The target is the Veg protein from Candidatus Limadaptatus.

Target sequence: MRDSGKSILETKDGVRRLKGVPLLVRIDSGRGKTTVVRGRVDGVFPAVFTLRLDNGEIRSFSYSDVHTRGVMFLPPDDDKT

Starting minibinder sequence: SRKARIEAIISLLVDLFLGIAWLLADEGKLGAAFRNLRRAQRLVRKLEGSKQYRKYESIVRMMERRFKRKARRAAAQ

The predicted pose of the binder on its target:
């Protein structure tokens, strides 16, 4: 593990700690659209992780999506701000 | 209690974003480092009144000073 991606490994460890934790997640759909959904981290894999959303949908994200604006984890009560 | 559960979740998220910010700064990605520090800072504000608030506030301030020093050094190049 001699790459410049120590931040990726830290993110993977942090996301793993969120498995099964109920969250709000803000997802950037691109082109100025964001959605906020309830869900939880489902699977954590070498290159990606998955969210299981409360509507039954499963979405995949890279760990770098957490660093940028692609996916943002929020506390479960934050949807009424 | 529900309050305690929410604060525990917030603490997990603070830990995540502080760790990300720290390592992004060490990788020289200072813009992303500051963004993630600000995400952590906003979450820390939700912990006002909790036992861990002062600890996290101190960490955020230390990291902000460290990142500002790195940014000044980079700008001098």
């Amino acid at each position: 593990m001699r790459d410049s991606g120590k931040s990726i490994l830290e993110t993977k460890d942090g996301v793993r700690r969120l498995k099964g934790v109920p969250l709000l997640v803000r997802i950037d759909s691109g082109r100025g659209k964001t959605t906020v959904v309830r869900g939880r981290v489902d699977g954590v894999f070498p290159a990606v992780f998955t969210l299981r959303l409360d509507n039954g949908e499963i979405r995949s994200f890279s760990y770098s999506d957490v660093h940028t604006r692609g996916v943002m984890f929020l506390p479960p009560d934050d949807d009424k701000t | 209690s529900r309050k305690a559960r929410i604060e525990a979740i917030i603490s997990l998220l603070v830990d995540l974003f502080l760790g990300i910010a720290w390592l992004l700064a060490d990788e020289g990605k200072l813009g992303a480092a500051f963004r993630n520090l600000r995400r952590a800072q906003r979450l820390v504000r939700k912990l006002e009144g909790s036992k861990q608030y002062r600890k996290y506030e101190s960490i955020v301030r230390m990291m902000e000073r460290r990142f500002k020093r790195k940014a000044r050094r980079a700008a001098a190049q």

None of these binders was made or assayed, so every structure and effect on binding is a prediction.

## Candidate 1: G19K/L23G

G19K/L23G, in the binder's first helix, was predicted to strengthen binding. Binder G19 had only grazed target E10, whereas the new lysine formed a salt bridge with target D13, despite lying near the positive charge of target R17. Binder L23 had rested against target K6, S7 and E10, and glycine left only a faint touch on S7. The gain may have come from the charge pair, the removal of bulk, or both. This candidate became the incumbent.

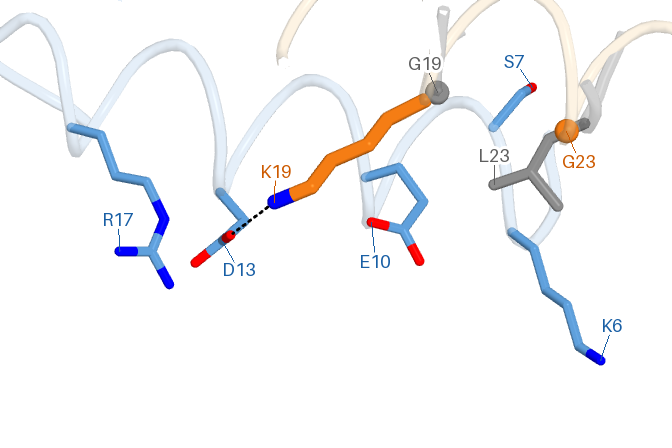
G19K/L23G beside target K6, S7, E10, D13 and R17, with old side chains in gray, new ones in orange and target residues in blue. Here and below, any dashes link polar atoms that lie close in one sampled model; a bond that most other predictions lack is treated as absent in the text.

## Candidate 2: I10A/E27M

I10A/E27M, toward opposite ends of the first helix, brought a large predicted loss. Alanine gave up the contact between binder I10 and target P75. Binder E27 had hydrogen-bonded to the backbone of target K6 and S7 and to the S7 side chain, but methionine merely brushed target S4. Binder L24 also lost touch with target S7. A carboxylate suits the exposed backbone amides at the start of a helix, a role methionine cannot fill, though either mutation could have been costly. The incumbent stayed.

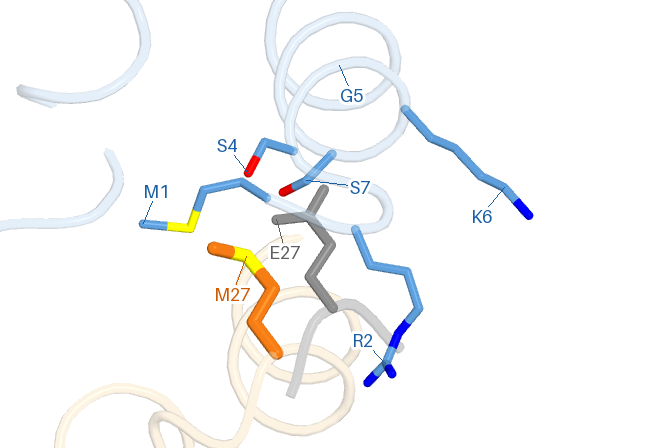
E27M with the target's N-terminal residues, including S4, K6 and S7.

## Candidate 3: I10E/E27D

With I10E/E27D, predicted affinity was essentially unchanged. Glutamate at binder position 10 still lay against target P75, presumably through its methylene groups. Binder D27 preserved the hydrogen bonds to target K6 and S7 while nestling against G5 and K6. Binder K19 added a salt bridge to target E10, and binder D26 met target K6. Compared with candidate 2, this suggests that these positions can change if their interactions survive. Neither mutation was kept.

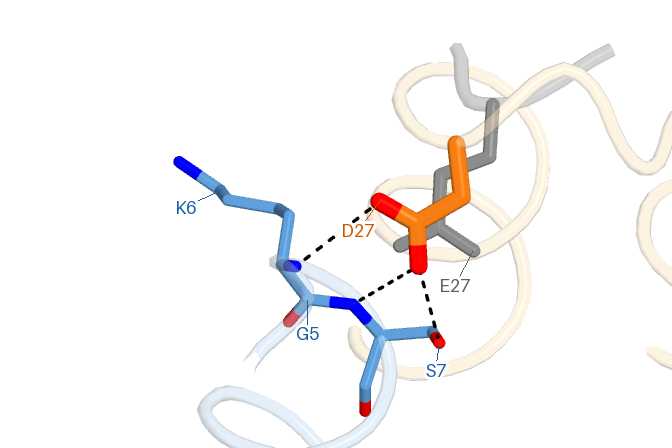
E27D beside target G5, K6 and S7.

## Candidate 4: I9K/G23A

The modelled interface deteriorated sharply with I9K/G23A, both in the first helix. Lysine retained the contacts of binder I9 with target V21 and P76 and added a hydrogen bond to the backbone of target P22. Binder A23 reached target K6, S7 and E10. These added contacts do not explain the loss, although placing a charge in nonpolar surroundings may have carried a cost. The incumbent was retained.

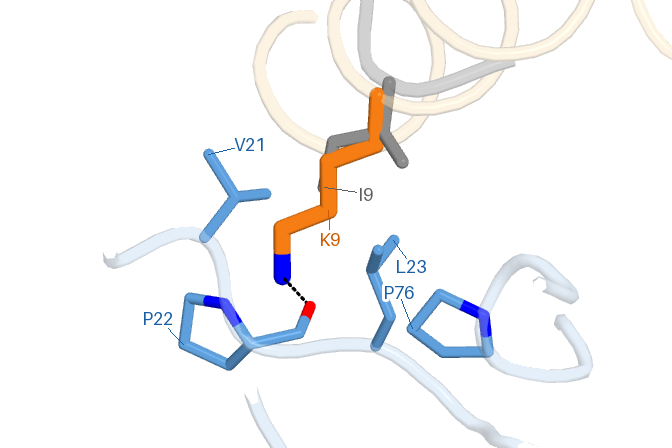
I9K among target V21, P22, L23 and P76.

## Candidate 5: L13N/R39K

L13N/R39K, one mutation in each helix, was predicted to weaken binding greatly. Binder L13 had occupied a hydrophobic patch formed by target L18, L23, F73, L74 and P75. Binder R39 had hydrogen-bonded to the backbone of target V66 and T68 and leaned on M72. The candidate could not be placed reliably on the target, so its new contacts are unknown. A polar asparagine in that patch is a plausible cause, though the lysine may have contributed. Both were discarded.

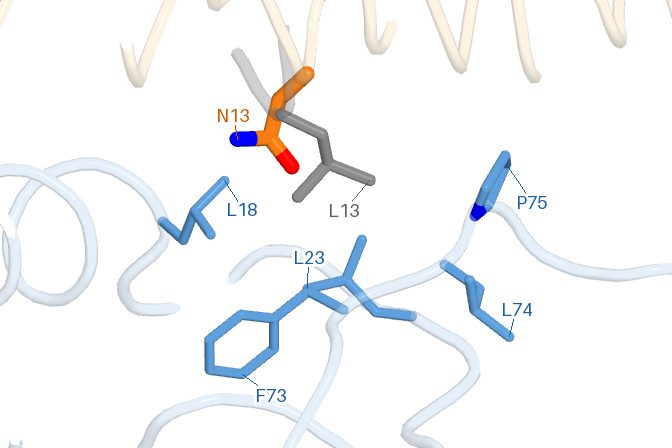
L13N with target L18, L23, F73, L74 and P75.

## Candidate 6: L13F/L16W

Predicted affinity decreased steeply with L13F/L16W, in the middle of the first helix. Binder F13 exchanged target L18 for V21 and P76, while W16 extended beyond target G14 and F73 to V15, L18 and V66. The binder shifted, bringing its K19 against target G14 and its I20 against target V66, but separating its I9 and I10 from target V21, P75 and P76. The larger rings probably did not fit the original arrangement, so their new contacts came at the expense of existing ones. The incumbent stood.

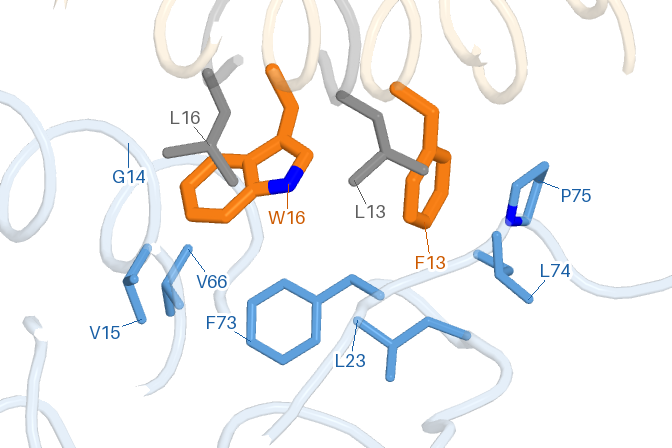
L13F/L16W amid target G14, V15, L23, V66, F73, L74 and P75.

## Candidate 7: A32L

A32L, in the second helix, produced a predicted gain. The alanine had made no lasting contact with the target, while leucine reached target T68. Binder K19 lost its salt bridge to target D13, yet the design still came out ahead. As the only mutation, A32L earns the credit, perhaps because a longer nonpolar side chain extended the packing at the edge of the interface. It joined G19K/L23G in the incumbent.

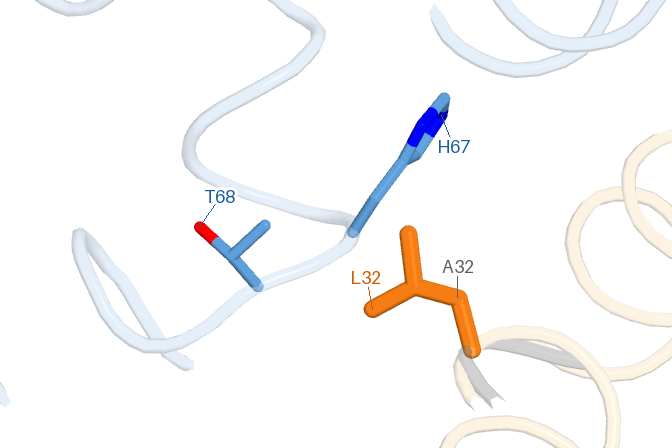
A32L next to target H67 and T68.

## Candidate 8: N36G/K46E

N36G/K46E, in the second helix, was predicted to weaken binding. Glycine removed the hydrogen bond from binder N36 to the backbone of target H67, and binder R39 lost its own bond to that residue. Binder K46 had lain along target P75, which glutamate scarcely reached. Glycine also tends to destabilize helices, so there were several possible causes. The pair was dropped.

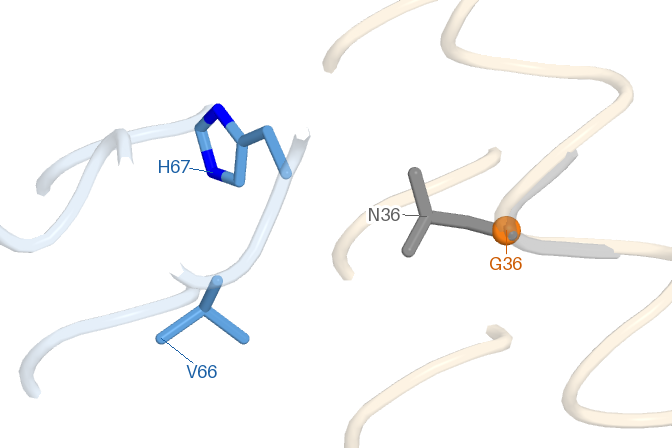
N36G beside target V66 and H67.

## Candidate 9: G23S/R39I

G23S/R39I, spanning both helices, left predicted affinity about level. The small serine settled against target S7. Isoleucine gave up the hydrogen bonds from binder R39 to the backbone of target V66, H67 and T68, but touched target R69 and M72. Binder F17 lost contact with M72, and binder R42 came near the like charge of target R69. Nonpolar packing may have substituted for the arginine's bonds, unless serine offset a loss. The incumbent remained.

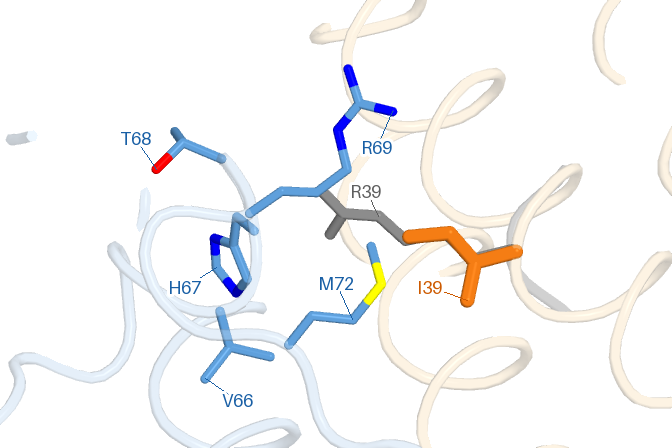
R39I with target V66, H67, T68, R69 and M72.

## Candidate 10: I9M/F17Y

Neither a clear predicted gain nor a loss followed I9M/F17Y in the first helix. Methionine maintained contact with target V21 and P76 and added P22. Binder F17 had rested on target M72, whereas tyrosine, with its extra hydroxyl, hydrogen-bonded to the backbone of target F73. The mutations could each have been neutral, or their effects could have cancelled. The candidate was not adopted.

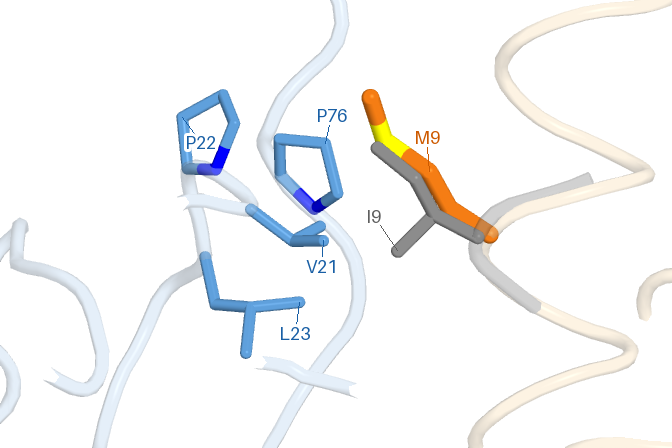
I9M among target V21, P22, L23 and P76.

## Candidate 11: L13F/N36S

L13F/N36S, one mutation per helix, caused a large predicted loss. In the incumbent, binder L13 filled the patch around target L18 and F73, and binder N36 bonded to the backbone of target H67. No dependable bound arrangement emerged for the candidate. Phenylalanine had now appeared in two heavy losses, suggesting that position 13 needs the right shape as well as hydrophobicity, though it was never changed alone. The incumbent was unchanged.

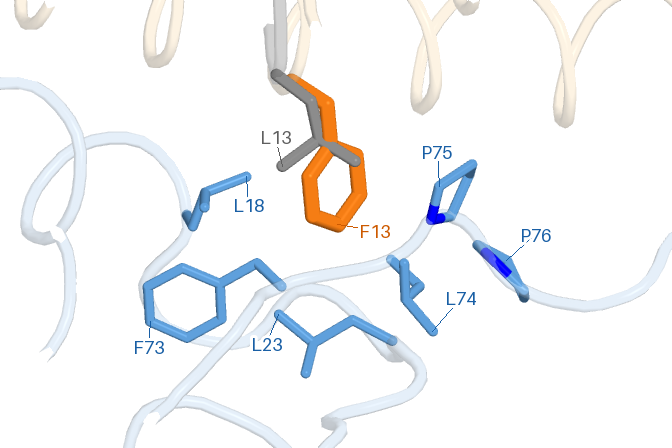
L13F with target L18, L23, F73, L74, P75 and P76.

## Candidate 12: E27Y/R39W

With E27Y/R39W, the modelled interface deteriorated. In the first helix, tyrosine traded the hydrogen bonds to target K6 and S7 for contact with S4, and binder L24 parted from target S7. In the second, tryptophan abandoned the backbone of target V66, H67 and T68, lying against M72 and L74 and bonding to the backbone of F73. Binder F17 moved from target M72 to F73. As in candidate 2, losing the carboxylate at binder position 27 may have mattered. Neither mutation was carried forward.

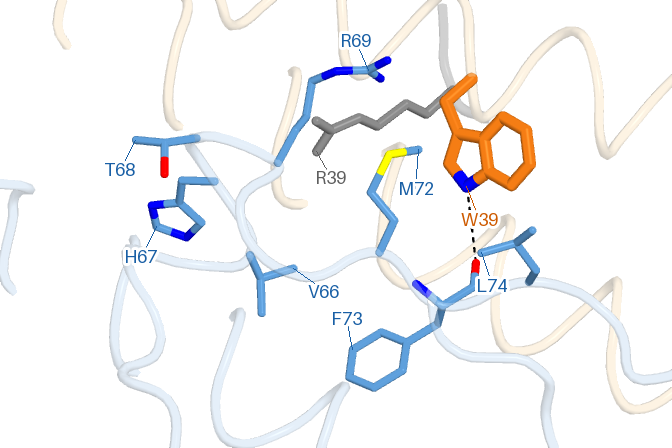
R39W beside target V66 through R69 and M72 through L74.

## Candidate 13: I9P/G23M

I9P/G23M, in the first helix, was predicted to weaken binding severely. Proline still touched target V21 and P76, and methionine covered target K6, S7 and E10. Binder K19 and K29 even gained salt bridges to target D13 and D3, respectively, although binder F17 left target M72. The contacts explain little here. Proline may have strained the helix, and renewed packing at binder position 23 may have been unfavorable, as it also accompanied the loss in candidate 4. The incumbent held.

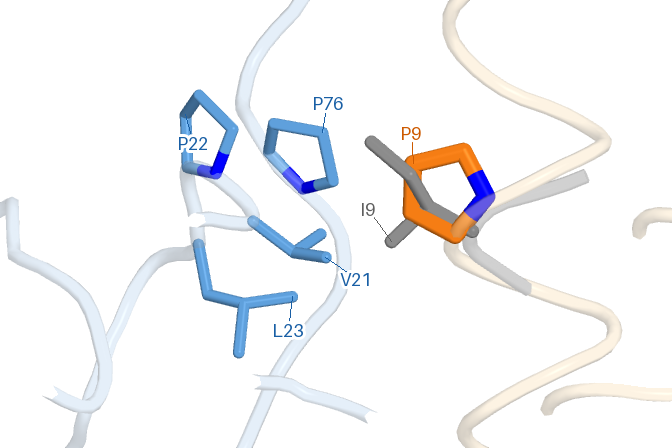
I9P near target V21, P22, L23 and P76.

## Candidate 14: L13D/R35K

Predicted affinity decreased greatly with L13D/R35K. The candidate had no trustworthy placement, so only the old contacts offer guidance. In the second helix, lysine preserved the positive charge that binder R35 had held near target R69. In the first, aspartate replaced the leucine seated in the target's hydrophobic patch. Burying a carboxylate is expensive, which makes L13D the likelier cause. Both mutations were set aside.

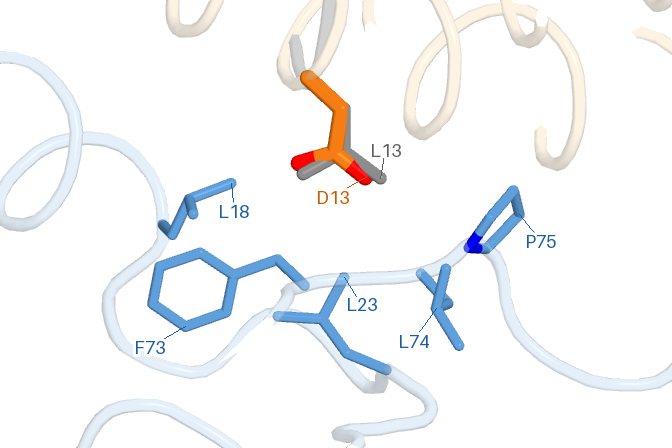
L13D laid onto the earlier design's pose, with target L18, L23, F73, L74 and P75.

## Candidate 15: R2L/R39L

R2L/R39L made little difference to predicted affinity. At the start of the first helix, binder R2 had bonded to the backbone of target D77 and touched D78, while leucine only skimmed target K80. Binder L39 kept contact with target M72 without the arginine's hydrogen bonds. Binder R35 gained a backbone hydrogen bond with target R69, and binder F17 lost target M72. Together with candidate 9, this suggests that position 39 tolerates an aliphatic side chain. The incumbent stayed in place.

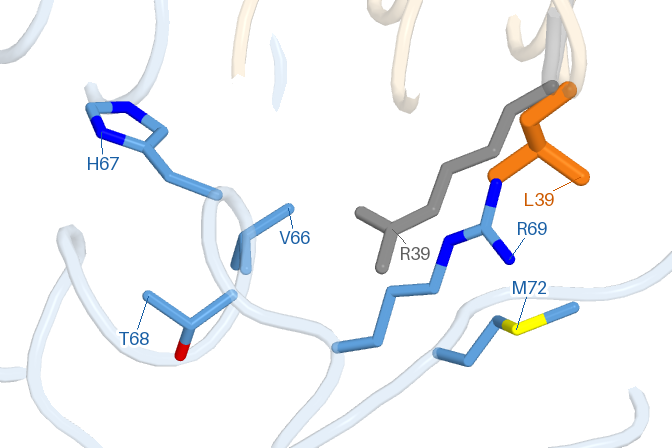
R39L with target V66, H67, T68, R69 and M72.

## Candidate 16: F17Y/K19G

The modelled interface improved with F17Y/K19G, both in the first helix. Tyrosine again exchanged contact with target M72 for a hydrogen bond to the backbone of target F73. Binder K19, by now without its salt bridge, had rested on target E10 near the like charge of target R17, and the restored glycine hardly met E10. Binder I6 and D26 gained contacts with target P76 and K6, respectively. The new hydrogen bond and relief of repulsion may both have helped. This candidate became the incumbent.

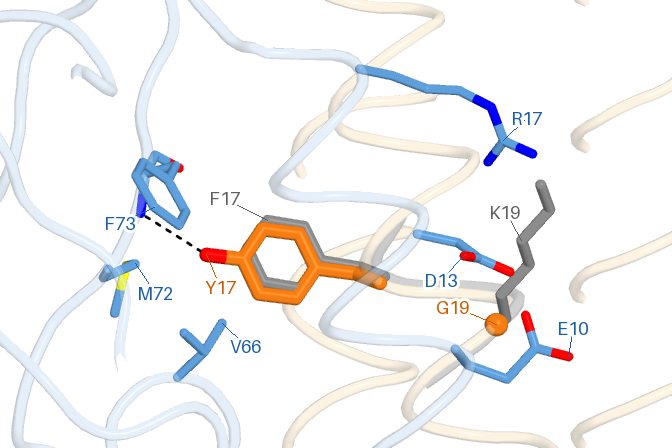
F17Y/K19G with target E10, D13, R17, V66, M72 and F73.

## Candidate 17: I9M/L43M

I9M/L43M, one mutation in each helix, led to a predicted loss. Binder M9 again added target P22 to its contacts with V21 and P76. Binder L43 had pressed against target P75, but its replacement only grazed target M72 and F73, and binder I6 lost target P76. Looser packing on the two prolines is a reasonable explanation, although a cost from I9M cannot be excluded. The incumbent was kept.

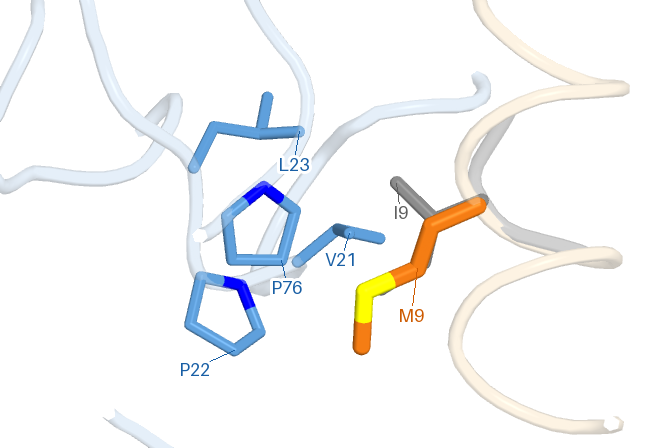
I9M beside target V21, P22, L23 and P76.

## Candidate 18: I20M/L43I

Predicted affinity decreased with I20M/L43I. In the first helix, methionine met the same target residues as isoleucine had: T11, V66 and H67. In the second, binder I43 made only glancing contact with target F73 and P75. Binder L16 and L32 picked up target T11 and T68, respectively, but binder I6 again lost target P76. Both replacements of L43 thus loosened contact with P75, hinting that leucine's shape fits best there, though neither was tried alone. The pair was not retained.

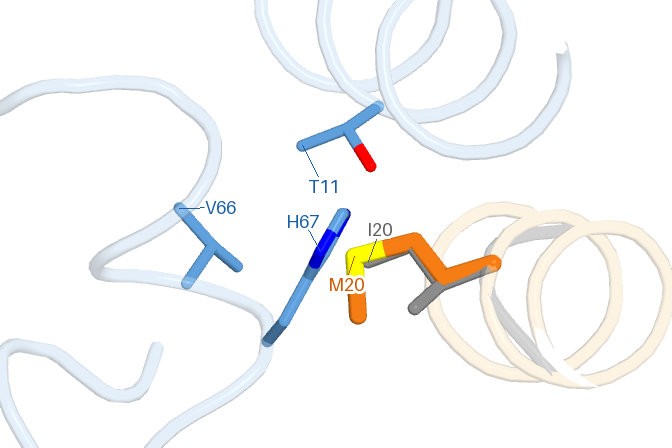
I20M among target T11, V66 and H67.

## The resulting design

Candidate 16 was the best overall, with a large predicted gain over the start and a confidently modelled interface. It carried F17Y/L23G/A32L, position 19 having returned to glycine.

Final sequence: SRKARIEAIISLLVDLYLGIAWGLADEGKLGLAFRNLRRAQRLVRKLEGSKQYRKYESIVRMMERRFKRKARRAAAQ

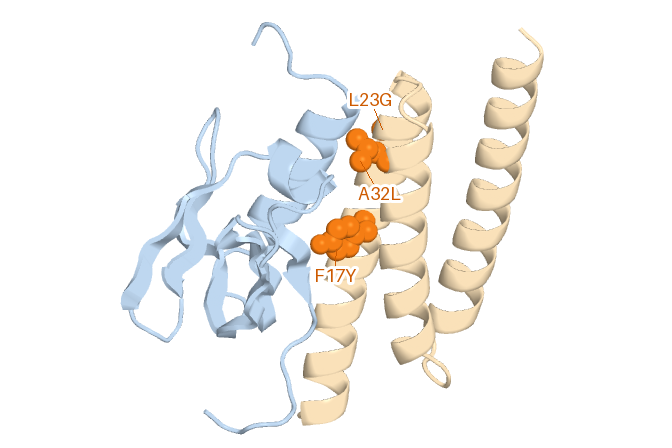
The whole final complex, with the target in pale blue, the binder in pale orange and side chains that differ from the start as orange spheres.

## What the predictions favor

The predictions favor an aliphatic face on the binder's first helix, centered on L13 in the patch of target L18, L23, F73, L74 and P75. Binder I6, I9, I10, L12, L16, I20 and L24 extend that face, while L43 and K46 cover target P75 from the second helix.

Around this core, they favor polar side chains that bond to the target's backbone: an acid at binder position 27 for target K6 and S7, Y17 for target F73, and N36 for target H67. Position 39 appears to accept arginine, leucine or isoleucine against target M72. Small residues seem to suit binder positions 19 and 23. Leucine at 32 was the only individually isolated gain, although its contact with target T68 did not persist in the final model.

Since the losses all came from paired mutations, the warnings are inferences. The predictions disfavor polar, charged or aromatic residues at binder position 13, tryptophan at 16, proline or lysine at 9, removal of the acid at 27, and replacement of N36 or L43.